Mutations in a nanobody against a DUF4325 domain protein

The target is a DUF4325 domain-containing protein from Pseudomonadota, possibly one domain of a longer chain, and the binder is a nanobody (VHH) of 126 residues. The structures and binding outcomes described here all come from a structure prediction model; none has been measured.

Target sequence: MHIFIKDLVGANALTMTDGQKVFDAIHPNLKRDEAVILDFEGVNIFATPFFNAAVGRLLSDLSSDVLRDRLIFRNLSPLGSSVLRRVIENAKEYYGSTAAGRKIVDDAIADPHSHR

Starting nanobody: QVQLQESGGGLVQAGGSLRLSCAASGSSLDLYQVGWYRQAPGKEREFVAGINVIGSIKYADSVKGRFTISRDNAKNTVYLQMNSLKPEDTAVYYCAVTRRFGIFFRPPGLDEYDYWGQGTQVTVSS

The two are predicted to dock like this:
């Protein structure tokens, strides 16, 4: 599955509602262990609510193997990557209270010098 | 089109240090996942270290604690600081880039990289 984000939400990926559209489009495929490519060509502006809804919620539900191997990002700008990194880092704090959530967050934000 | 130029290789005694640089022209490296690879004579090219677009880093087990990857976007350059070098680290070191990344750094297949540098020789004498 190859999703062009601009076609789904336009050039400005800002809102939780737009993030939810992305989540709903990709979550069933990821649950079936099917590959998804999120392509950000033509998307210029990003905000935290978009990525929290689209990607952050996947961290609570999917295994680290699925997230590593099946969810691929393309053409994400430096602005978009900065916002996404913040979302992933915040998710580490939020989901660290459960063993399953901790494993997903640790794998997502792994420090190469950490134990393991 | 991106051109990658490695530098900083050379001859060093065991226990010494080198810093490799991967400088890019033609595009910004902050758009790319970057991997360092090495190839010793008679061996396959192997993953050493990588950093993706969102800052996820991975090291090969053989270099953990000794090597550090970093990115300097102002200089459009990725570095590999190599400390406590061993004769086993002797190889040609290559940097490579791809526009694809996942949430975690995953070394892609070698054919998934868009551009490769020419390589720089590192020789560690005992």
């Amino acid at each position: 599955m190859h999703i062009f984000i601009k076609d789904l939400v336009g050039a400005n990926a800002l809102t939780m509602t737009d993030g939810q559209k992305v989540f709903d489009a990709i979550h069933p495929n990821l649950k079936r262990d099917e590959a998804v490519i999120l392509d950000f060509e033509g998307v210029n502006i990003f905000a935290t609510p978009f990525f929290n809804a689209a990607v952050g919620r996947l961290l609570s539900d999917l295994s680290s193997d699925v997230l590593r191997d099946r969810l691929i990002f393309r053409n994400l700008s430096p602005l978009g990557s900065s916002v996404l990194r913040r979302v992933i880092e915040n998710a580490k704090e939020y989901y660290g209270s459960t063993a399953a959530g901790r494993k997903i967050v640790d794998d997502a934000i792994a420090d190469p010098h950490s134990h393991r | 089109q991106v051109q990658l130029q490695e530098s900083g290789g050379g001859l060093v005694q065991a226990g010494g240090s080198l810093r490799l640089s991967c400088a890019a022209s033609g595009s910004s490296l902050d758009l790319y996942q970057v991997g360092w690879y090495r190839q010793a004579p008679g061996k396959e090219r192997e993953f050493v270290a990588g950093i993706n677009v969102i800052g996820s880093i991975k090291y090969a087990d053989s270099v953990k604690g000794r090597f550090t990857i970093s990115r300097d976007n102002a200089k459009n350059t990725v570095y590999l600081q190599m400390n406590s070098l061993k004769p086993e680290d002797t190889a040609v070191y290559y940097c490579a880039v791809t526009r694809r990344f996942g949430i975690f750094f995953r070394p892609p297949g070698l054919d998934e990289y868009d551009y490769w540098g020419q390589g720089t020789q590192v020789t560690v004498s005992s």

Residues are numbered sequentially along each chain as shown, not by an antibody scheme. The site on the target combines helical residues (among them Val55, Ser64, Leu67, Arg68, Pro78, Ser81, Leu84 and Ile88) with a strand running from Leu71 to Arg74 and a short loop at Asn75 and Leu76. It is largely greasy in the middle, with positive charge at Arg68, Arg74, Arg85 and Lys92.

In the starting model, CDR3 of the nanobody does most of the work. Binder Phe101 shares a backbone-to-backbone hydrogen bond with target Phe73 and buries its ring against Phe73, Leu76 and Leu84. Ile103 and Phe104 sit nearby, while Asp30 and Leu31 of CDR1 rest on Pro78 and Ile54 of CDR2 covers Ser81, Leu84 and Arg85. Each round below tries one mutation on the running best.

1. The first mutation is glycine 102 to aspartate, in CDR3. The glycine has no side chain and only grazes target Leu71 and Phe73. The glycine 102 to aspartate variant's predicted binding to the target underperforms the running best by a wide margin, so the starting design stays in place. The model cannot settle the new side chain with any confidence. A likely reason is that a negative charge is costly beside hydrophobic Leu71 and Phe73.

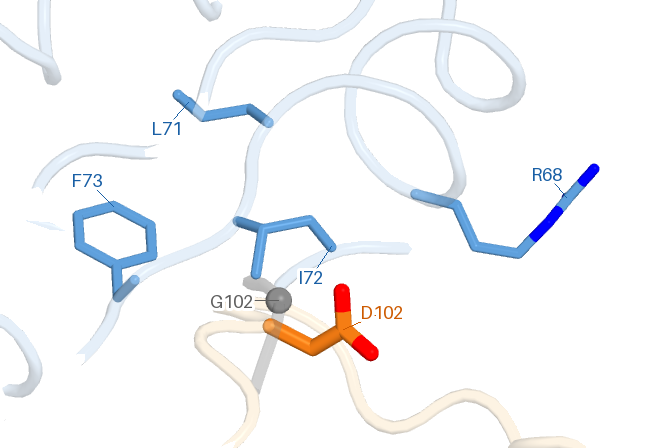
Glycine 102 to aspartate, with the old side chain in gray, the new one in orange and target residues Arg68, Leu71, Ile72 and Phe73 in blue; the variant is laid onto the earlier design's pose. In every panel, a dashed line is a polar contact in that particular model; the text goes by what most predictions agree on, which may be fewer bonds.

2. Next comes phenylalanine 104 to lysine, also in CDR3. The phenylalanine lies against target Ser64, Arg68 and Ala108. With phenylalanine 104 to lysine introduced, the predicted affinity of the binder for the target holds about steady, and the running best is kept. The lysine still lies along Arg68 but loses Ser64 and Ala108. Elsewhere, binder Arg100 no longer sits close to the like charge of target Arg74. That relief may offset the lost packing, though the contacts do not prove it.

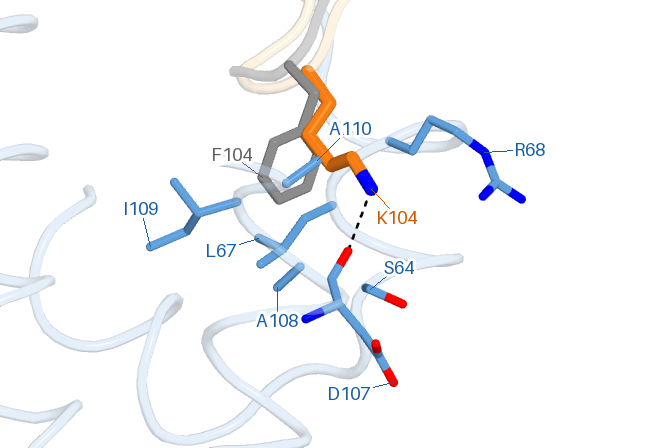
Phenylalanine 104 to lysine, shown with target residues Ser64, Leu67, Arg68 and the stretch from Asp107 to Ala110.

3. This round moves to CDR2 with tyrosine 59 to serine. The tyrosine's only target partner is His113, near the end of the target chain. In this binder, tyrosine 59 to serine is predicted to leave binding about the same, and the running best does not change. The serine makes no lasting contact with the target. The inference is that the tyrosine's packing on His113 contributes little, so a small polar residue can stand in for it.

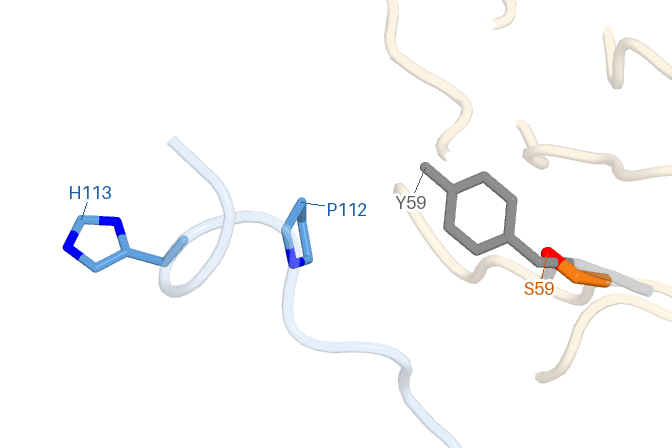
Tyrosine 59 to serine, shown with target residues Pro112 and His113.

4. Back in CDR3, the mutation is isoleucine 103 to tyrosine. The isoleucine nestles against target Phe73 and Ile88. In the isoleucine 103 to tyrosine variant, predicted recognition of the target is much poorer, and the running best stands. The tyrosine has no position the model trusts. The pocket around Phe73 and Ile88 probably suits a compact, wholly nonpolar side chain better than a larger ring carrying a hydroxyl.

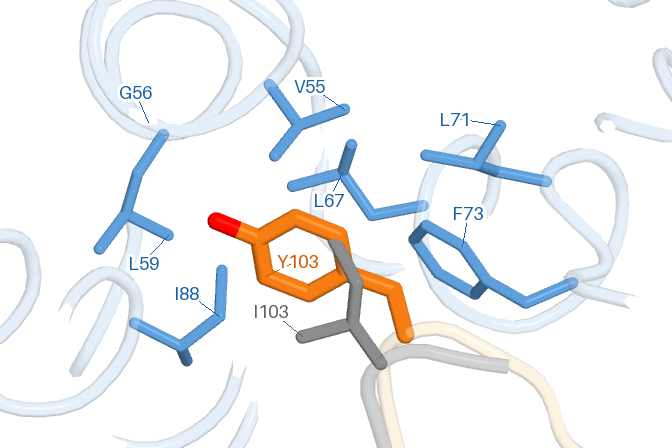
Isoleucine 103 to tyrosine, shown with target residues Val55, Gly56, Leu59, Leu67, Leu71, Phe73 and Ile88.

5. The mutation here is isoleucine 54 to threonine, in CDR2. The isoleucine covers target Ser81, Leu84 and Arg85, all on one helix. Binding-wise, the isoleucine 54 to threonine variant is predicted to be impaired, and the running best is retained. The threonine is not placed reliably against the target. It is shorter and more polar than isoleucine, so it likely offers Leu84 and its neighbors less hydrophobic surface.

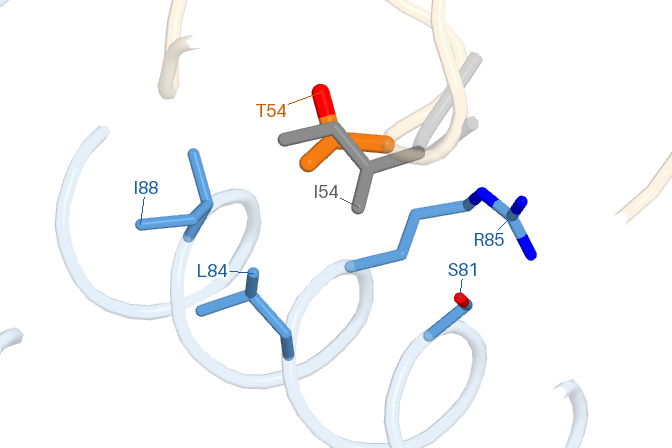
Isoleucine 54 to threonine, shown with target residues Ser81, Leu84, Arg85 and Ile88.

6. Now arginine 100 to phenylalanine, in CDR3. The arginine rests on target Ile72 and Arg74, where its positive charge lies close to that of Arg74. The arginine 100 to phenylalanine variant's predicted binding to the target roughly parallels the running best, which remains the starting design. The phenylalanine keeps both neighbors and removes the like charge. Binder Phe104 also gains Leu67, while binder Arg99 loses its packing on Asn75. These gains and losses may simply cancel.

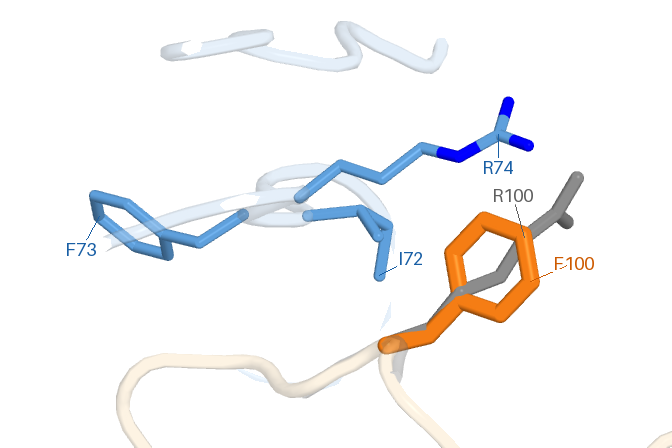
Arginine 100 to phenylalanine, shown with target residues Ile72, Phe73 and Arg74.

7. Position 102 returns with glycine 102 to serine. As before, the glycine it replaces merely skims target Leu71 and Phe73. With glycine 102 to serine introduced, the predicted affinity of the binder for the target rises, and this variant becomes the running best. The serine side chain hydrogen-bonds to the backbone of target Arg68 and Leu71 and rests against Arg68. Binder Phe104 also picks up Leu67, and Arg100 is no longer close to Arg74's like charge. The gain plausibly comes from a small polar group that can satisfy exposed backbone without crowding.

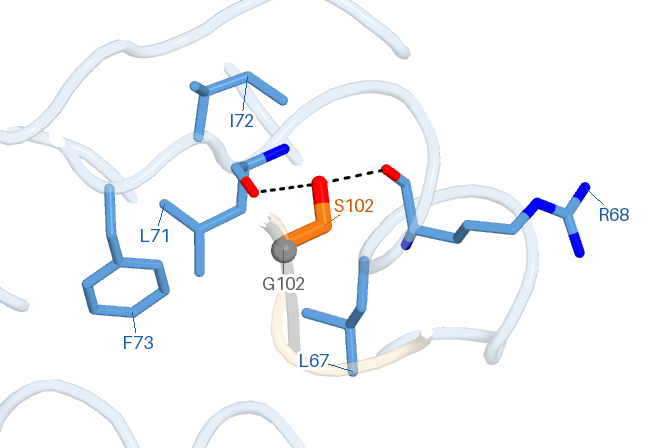
Glycine 102 to serine, shown with target residues Leu67, Arg68, Leu71, Ile72 and Phe73.

8. With Ser102 in place, the mutation is arginine 100 to aspartate. The arginine lies on target Ile72 and Arg74. In this binder, arginine 100 to aspartate is predicted to boost binding, and the doubly mutated design is the new running best. The aspartate keeps both neighbors and forms a salt bridge with Arg74, while binder Val53 loses its contact with Ser81. Opposite charge facing Arg74 is the likely benefit.

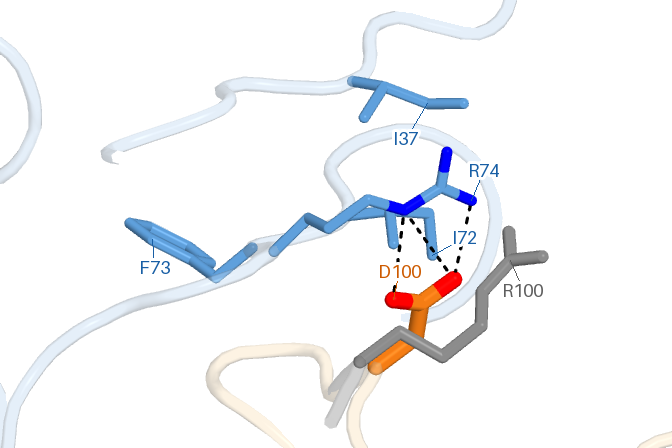
Arginine 100 to aspartate, shown with target residues Ile37, Ile72, Phe73 and Arg74.

9. Attention turns to the center of CDR3 with phenylalanine 101 to valine. The phenylalanine has its backbone hydrogen bond with target Phe73 and its ring against Phe73, Leu76 and Leu84. In the phenylalanine 101 to valine variant, predicted recognition of the target is far poorer, and the running best holds. The valine keeps the backbone bond and touches Phe73, but loses both leucines. Other contacts go too: Leu31 with Pro78, Ile54 with Arg85, and Ser102's hydrogen bond to the backbone of Leu71. Valine is probably too small to fill the space.

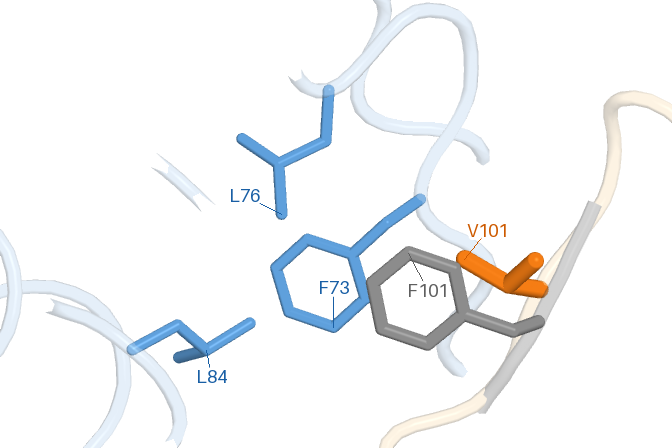
Phenylalanine 101 to valine, shown with target residues Phe73, Leu76 and Leu84.

10. The same position now takes phenylalanine 101 to proline. At stake are the backbone bond to target Phe73 and the packing on Phe73, Leu76 and Leu84. Binding-wise, the phenylalanine 101 to proline variant is predicted to be severely impaired, and the running best is untouched. The model has no dependable placement for the proline. Proline is smaller than phenylalanine and lacks a backbone N-H, so it is likely a poor match for a position that relies on both ring packing and backbone bonding.

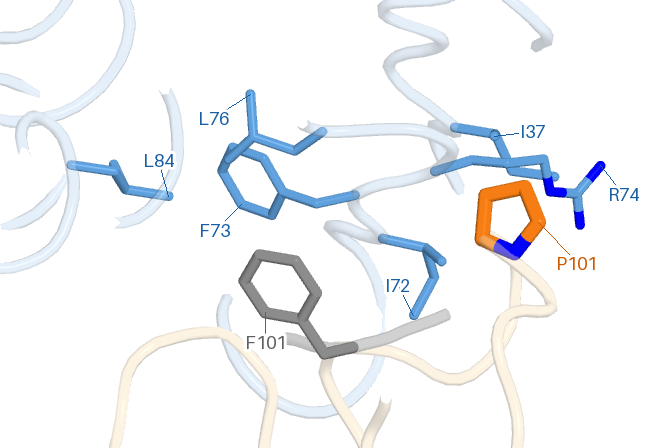
Phenylalanine 101 to proline, shown with target residues Ile37, Ile72, Phe73, Arg74, Leu76 and Leu84; the variant is laid onto the earlier design's pose.

11. In CDR1, the mutation is leucine 31 to arginine. The leucine sits on target Pro78, at the edge of the site. The leucine 31 to arginine variant's predicted binding to the target underperforms the running best, which carries on. The arginine makes only slight contact with Leu76 and Ser77 and leaves Pro78 uncovered. Swapping a nonpolar side chain for a charged one probably gives up hydrophobic contact here without gaining a partner for the charge.

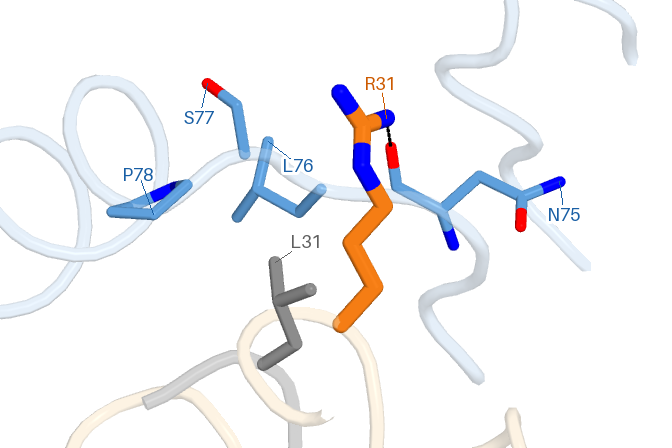
Leucine 31 to arginine, shown with target residues Asn75, Leu76, Ser77 and Pro78.

12. This round tries serine 102 to leucine. The serine hydrogen-bonds to the backbone of target Arg68 and Leu71 and rests against Arg68. With serine 102 to leucine introduced, the predicted affinity of the binder for the target falls sharply, and the running best keeps its serine. The leucine packs on Arg68, Asp69 and Ile72. Binder Arg106 gains a salt bridge with Asp69 but leaves Arg68, and Phe104 loses Ser64 and Leu67. Leucine cannot make the serine's hydrogen bonds, and its bulk may also disturb its neighbors.

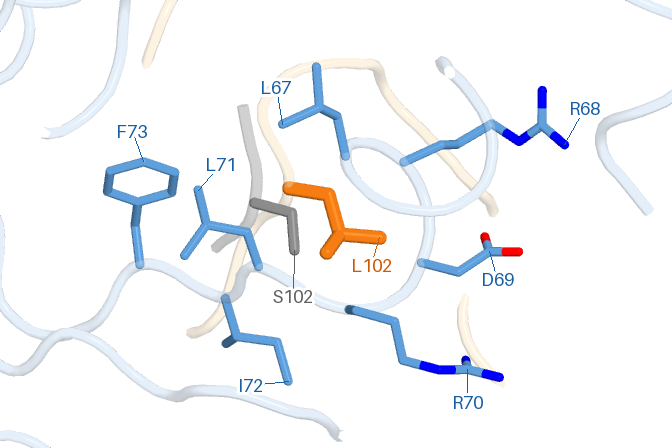
Serine 102 to leucine, shown with the target stretch from Leu67 to Phe73.

13. Position 101 is tried again, with phenylalanine 101 to arginine. The side chain being replaced fills the space beside target Phe73, Leu76 and Leu84, with its backbone bonded to Phe73. In this binder, phenylalanine 101 to arginine is predicted to reduce binding sharply, and the running best persists. The arginine cannot be located with confidence. A positive charge is likely unwelcome among these hydrophobic residues.

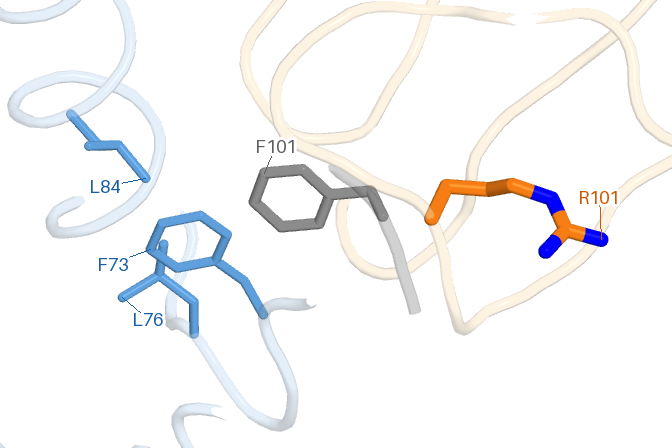
Phenylalanine 101 to arginine, shown with target residues Phe73, Leu76 and Leu84.

14. A gentler change follows at the same place: phenylalanine 101 to tyrosine, which adds one hydroxyl to the ring. The phenylalanine's partners are again target Phe73, by backbone and ring, plus Leu76 and Leu84. In the phenylalanine 101 to tyrosine variant, predicted recognition of the target is much poorer, and the running best survives. The backbone bond and the packing on Phe73 remain, but Leu76 and Leu84 are lost. The added polar group probably fits badly in so greasy a spot.

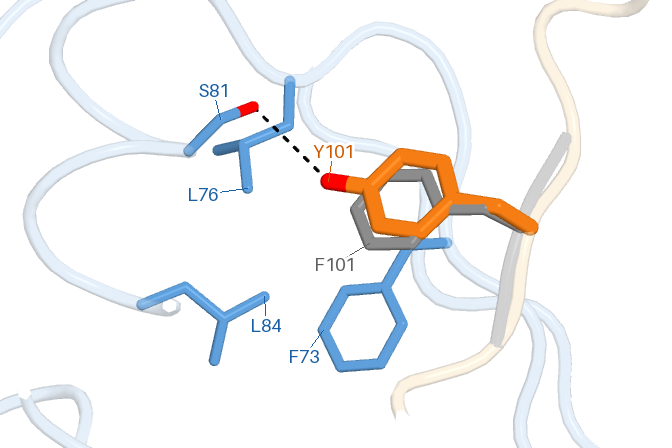
Phenylalanine 101 to tyrosine, shown with target residues Phe73, Leu76, Ser81 and Leu84.

15. The same kind of change is made at another CDR3 position: phenylalanine 104 to tyrosine. In the running best, this phenylalanine lies against target Ser64, Leu67, Arg68 and Lys92. Binding-wise, the phenylalanine 104 to tyrosine variant is predicted to be improved, and it becomes the running best. The tyrosine touches the same four residues, so the contacts alone do not explain the gain. One possibility is that its hydroxyl is at ease in these partly polar surroundings.

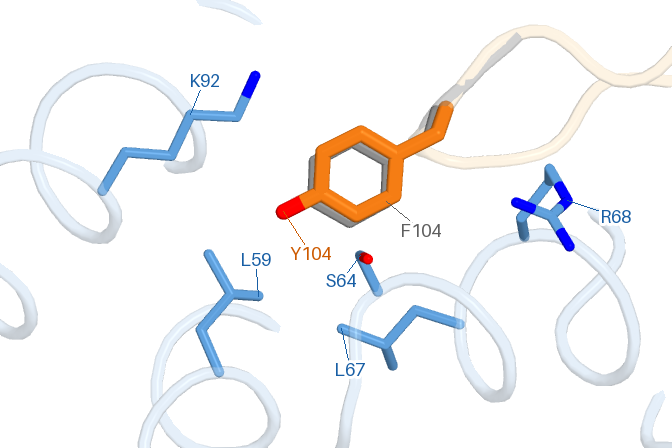
Phenylalanine 104 to tyrosine, shown with target residues Leu59, Ser64, Leu67, Arg68 and Lys92.

16. Aspartate 100 to glutamate keeps the charge and lengthens the side chain. The aspartate packs on target Ile72 and Arg74 and forms a salt bridge with Arg74. The aspartate 100 to glutamate variant's predicted binding to the target underperforms the running best, which keeps its aspartate. The glutamate retains the packing and the salt bridge, and binder Val53 even regains Ser81, so the contacts do not account for the loss. The extra length may simply fit less well.

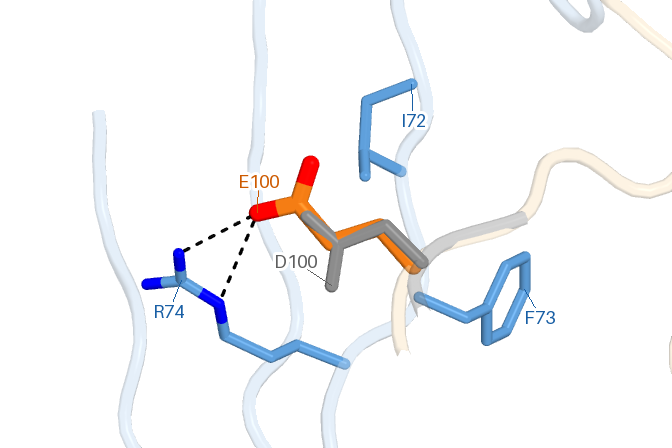
Aspartate 100 to glutamate, shown with target residues Ile72, Phe73 and Arg74.

17. Serine 102 to leucine is repeated, this time with Tyr104 in the background. The serine still hydrogen-bonds to the backbone of target Arg68 and Leu71 and leans on Arg68. With serine 102 to leucine introduced, the predicted affinity of the binder for the target again falls sharply, and the running best is unchanged. The leucine packs on Arg68, Asp69 and Ile72, but the whole pose shifts. Binder Ile103 loses Leu67, and Arg106 loses Arg68. As before, the missing hydrogen bonds are a likely part of the cost.

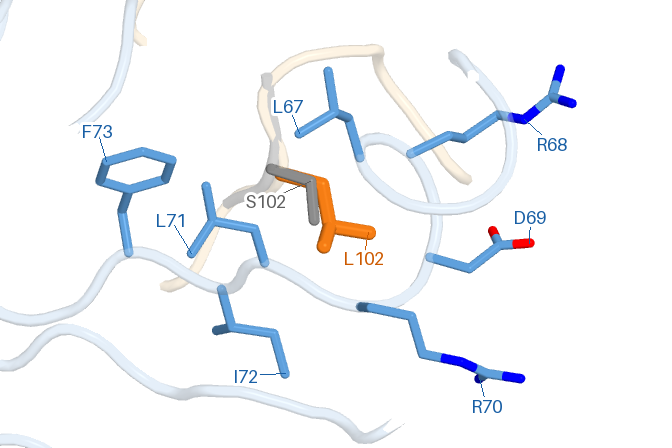
Serine 102 to leucine in the later design, shown with the target stretch from Leu67 to Phe73.

18. The last mutation is tyrosine 104 to arginine. The tyrosine lies against target Ser64, Leu67, Arg68 and Lys92. In this binder, tyrosine 104 to arginine is predicted to reduce binding, so the running best stands. The arginine hydrogen-bonds to Ser64 and packs on Ser64 and Arg68, but gives up Leu67 and Lys92. Binder Ile103 gains Leu59, and Arg106 gains packing and a salt bridge with Asp69. These gains evidently do not compensate in the model, perhaps because another positive charge sits poorly near Arg68.

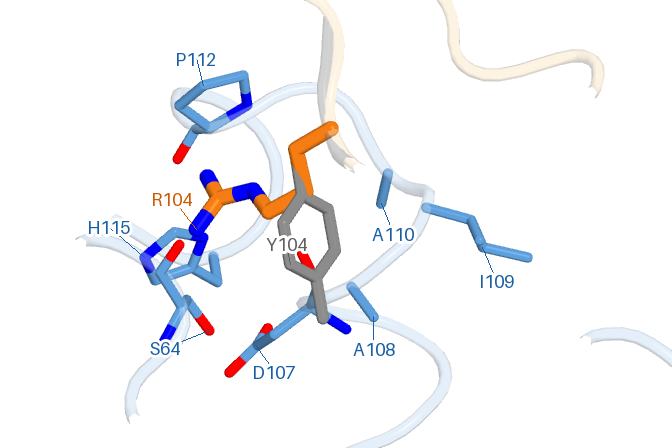
Tyrosine 104 to arginine, shown with target residues Ser64, Asp107 to Ala110, Pro112 and His115; the old binder is laid onto the new pose.

The overall best is therefore the design from round 15, which carries arginine 100 to aspartate, glycine 102 to serine and phenylalanine 104 to tyrosine. Its predicted binding is far better than that of the starting design, and the model is confident of its interface.

Final nanobody: QVQLQESGGGLVQAGGSLRLSCAASGSSLDLYQVGWYRQAPGKEREFVAGINVIGSIKYADSVKGRFTISRDNAKNTVYLQMNSLKPEDTAVYYCAVTRDFSIYFRPPGLDEYDYWGQGTQVTVSS

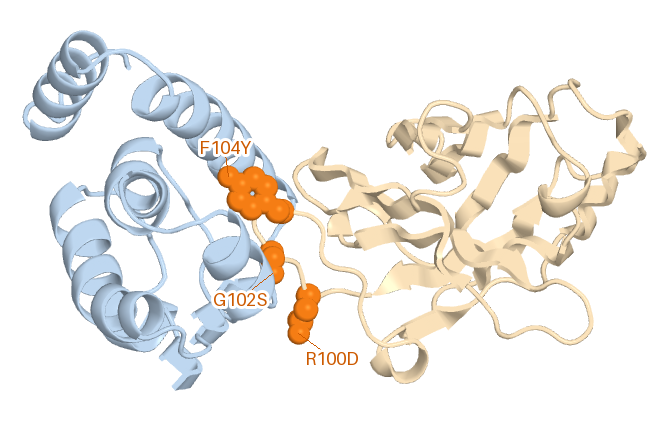
The whole final complex, with the target in pale blue, the binder in pale orange and the side chains that differ from the start as orange spheres.

What this target wants, as far as the predictions show, is a CDR3 whose side chains each match a distinct patch. Position 101 is the most demanding: phenylalanine is favored over valine, proline, arginine and tyrosine, all of which fare far worse beside Phe73, Leu76 and Leu84. Keeping the backbone bond to Phe73 is not enough, as valine and tyrosine show. Position 103 favors isoleucine over tyrosine, in keeping with its greasy surroundings.

Position 102 favors a small side chain that can hydrogen-bond to the backbone of Arg68 and Leu71. Serine does this, while aspartate and leucine are strongly disfavored. Position 100 faces Arg74 and favors aspartate; glutamate does less well despite the same charge, so length seems to matter too. Phenylalanine there merely matches arginine, in a test made before Ser102 was present.

Position 104 favors an aromatic side chain, with tyrosine ahead of phenylalanine. Arginine is worse than tyrosine, whereas lysine only equals phenylalanine in the starting design, so positive charge is better described as unhelpful here than as always harmful.

At the edges, the predictions favor keeping leucine at 31 against Pro78 and isoleucine at 54 against Ser81, Leu84 and Arg85, rather than the arginine and threonine tried there. Position 59 appears tolerant, since serine does about as well as tyrosine. The main things to avoid are polar or charged groups in the hydrophobic center and bulk at position 102.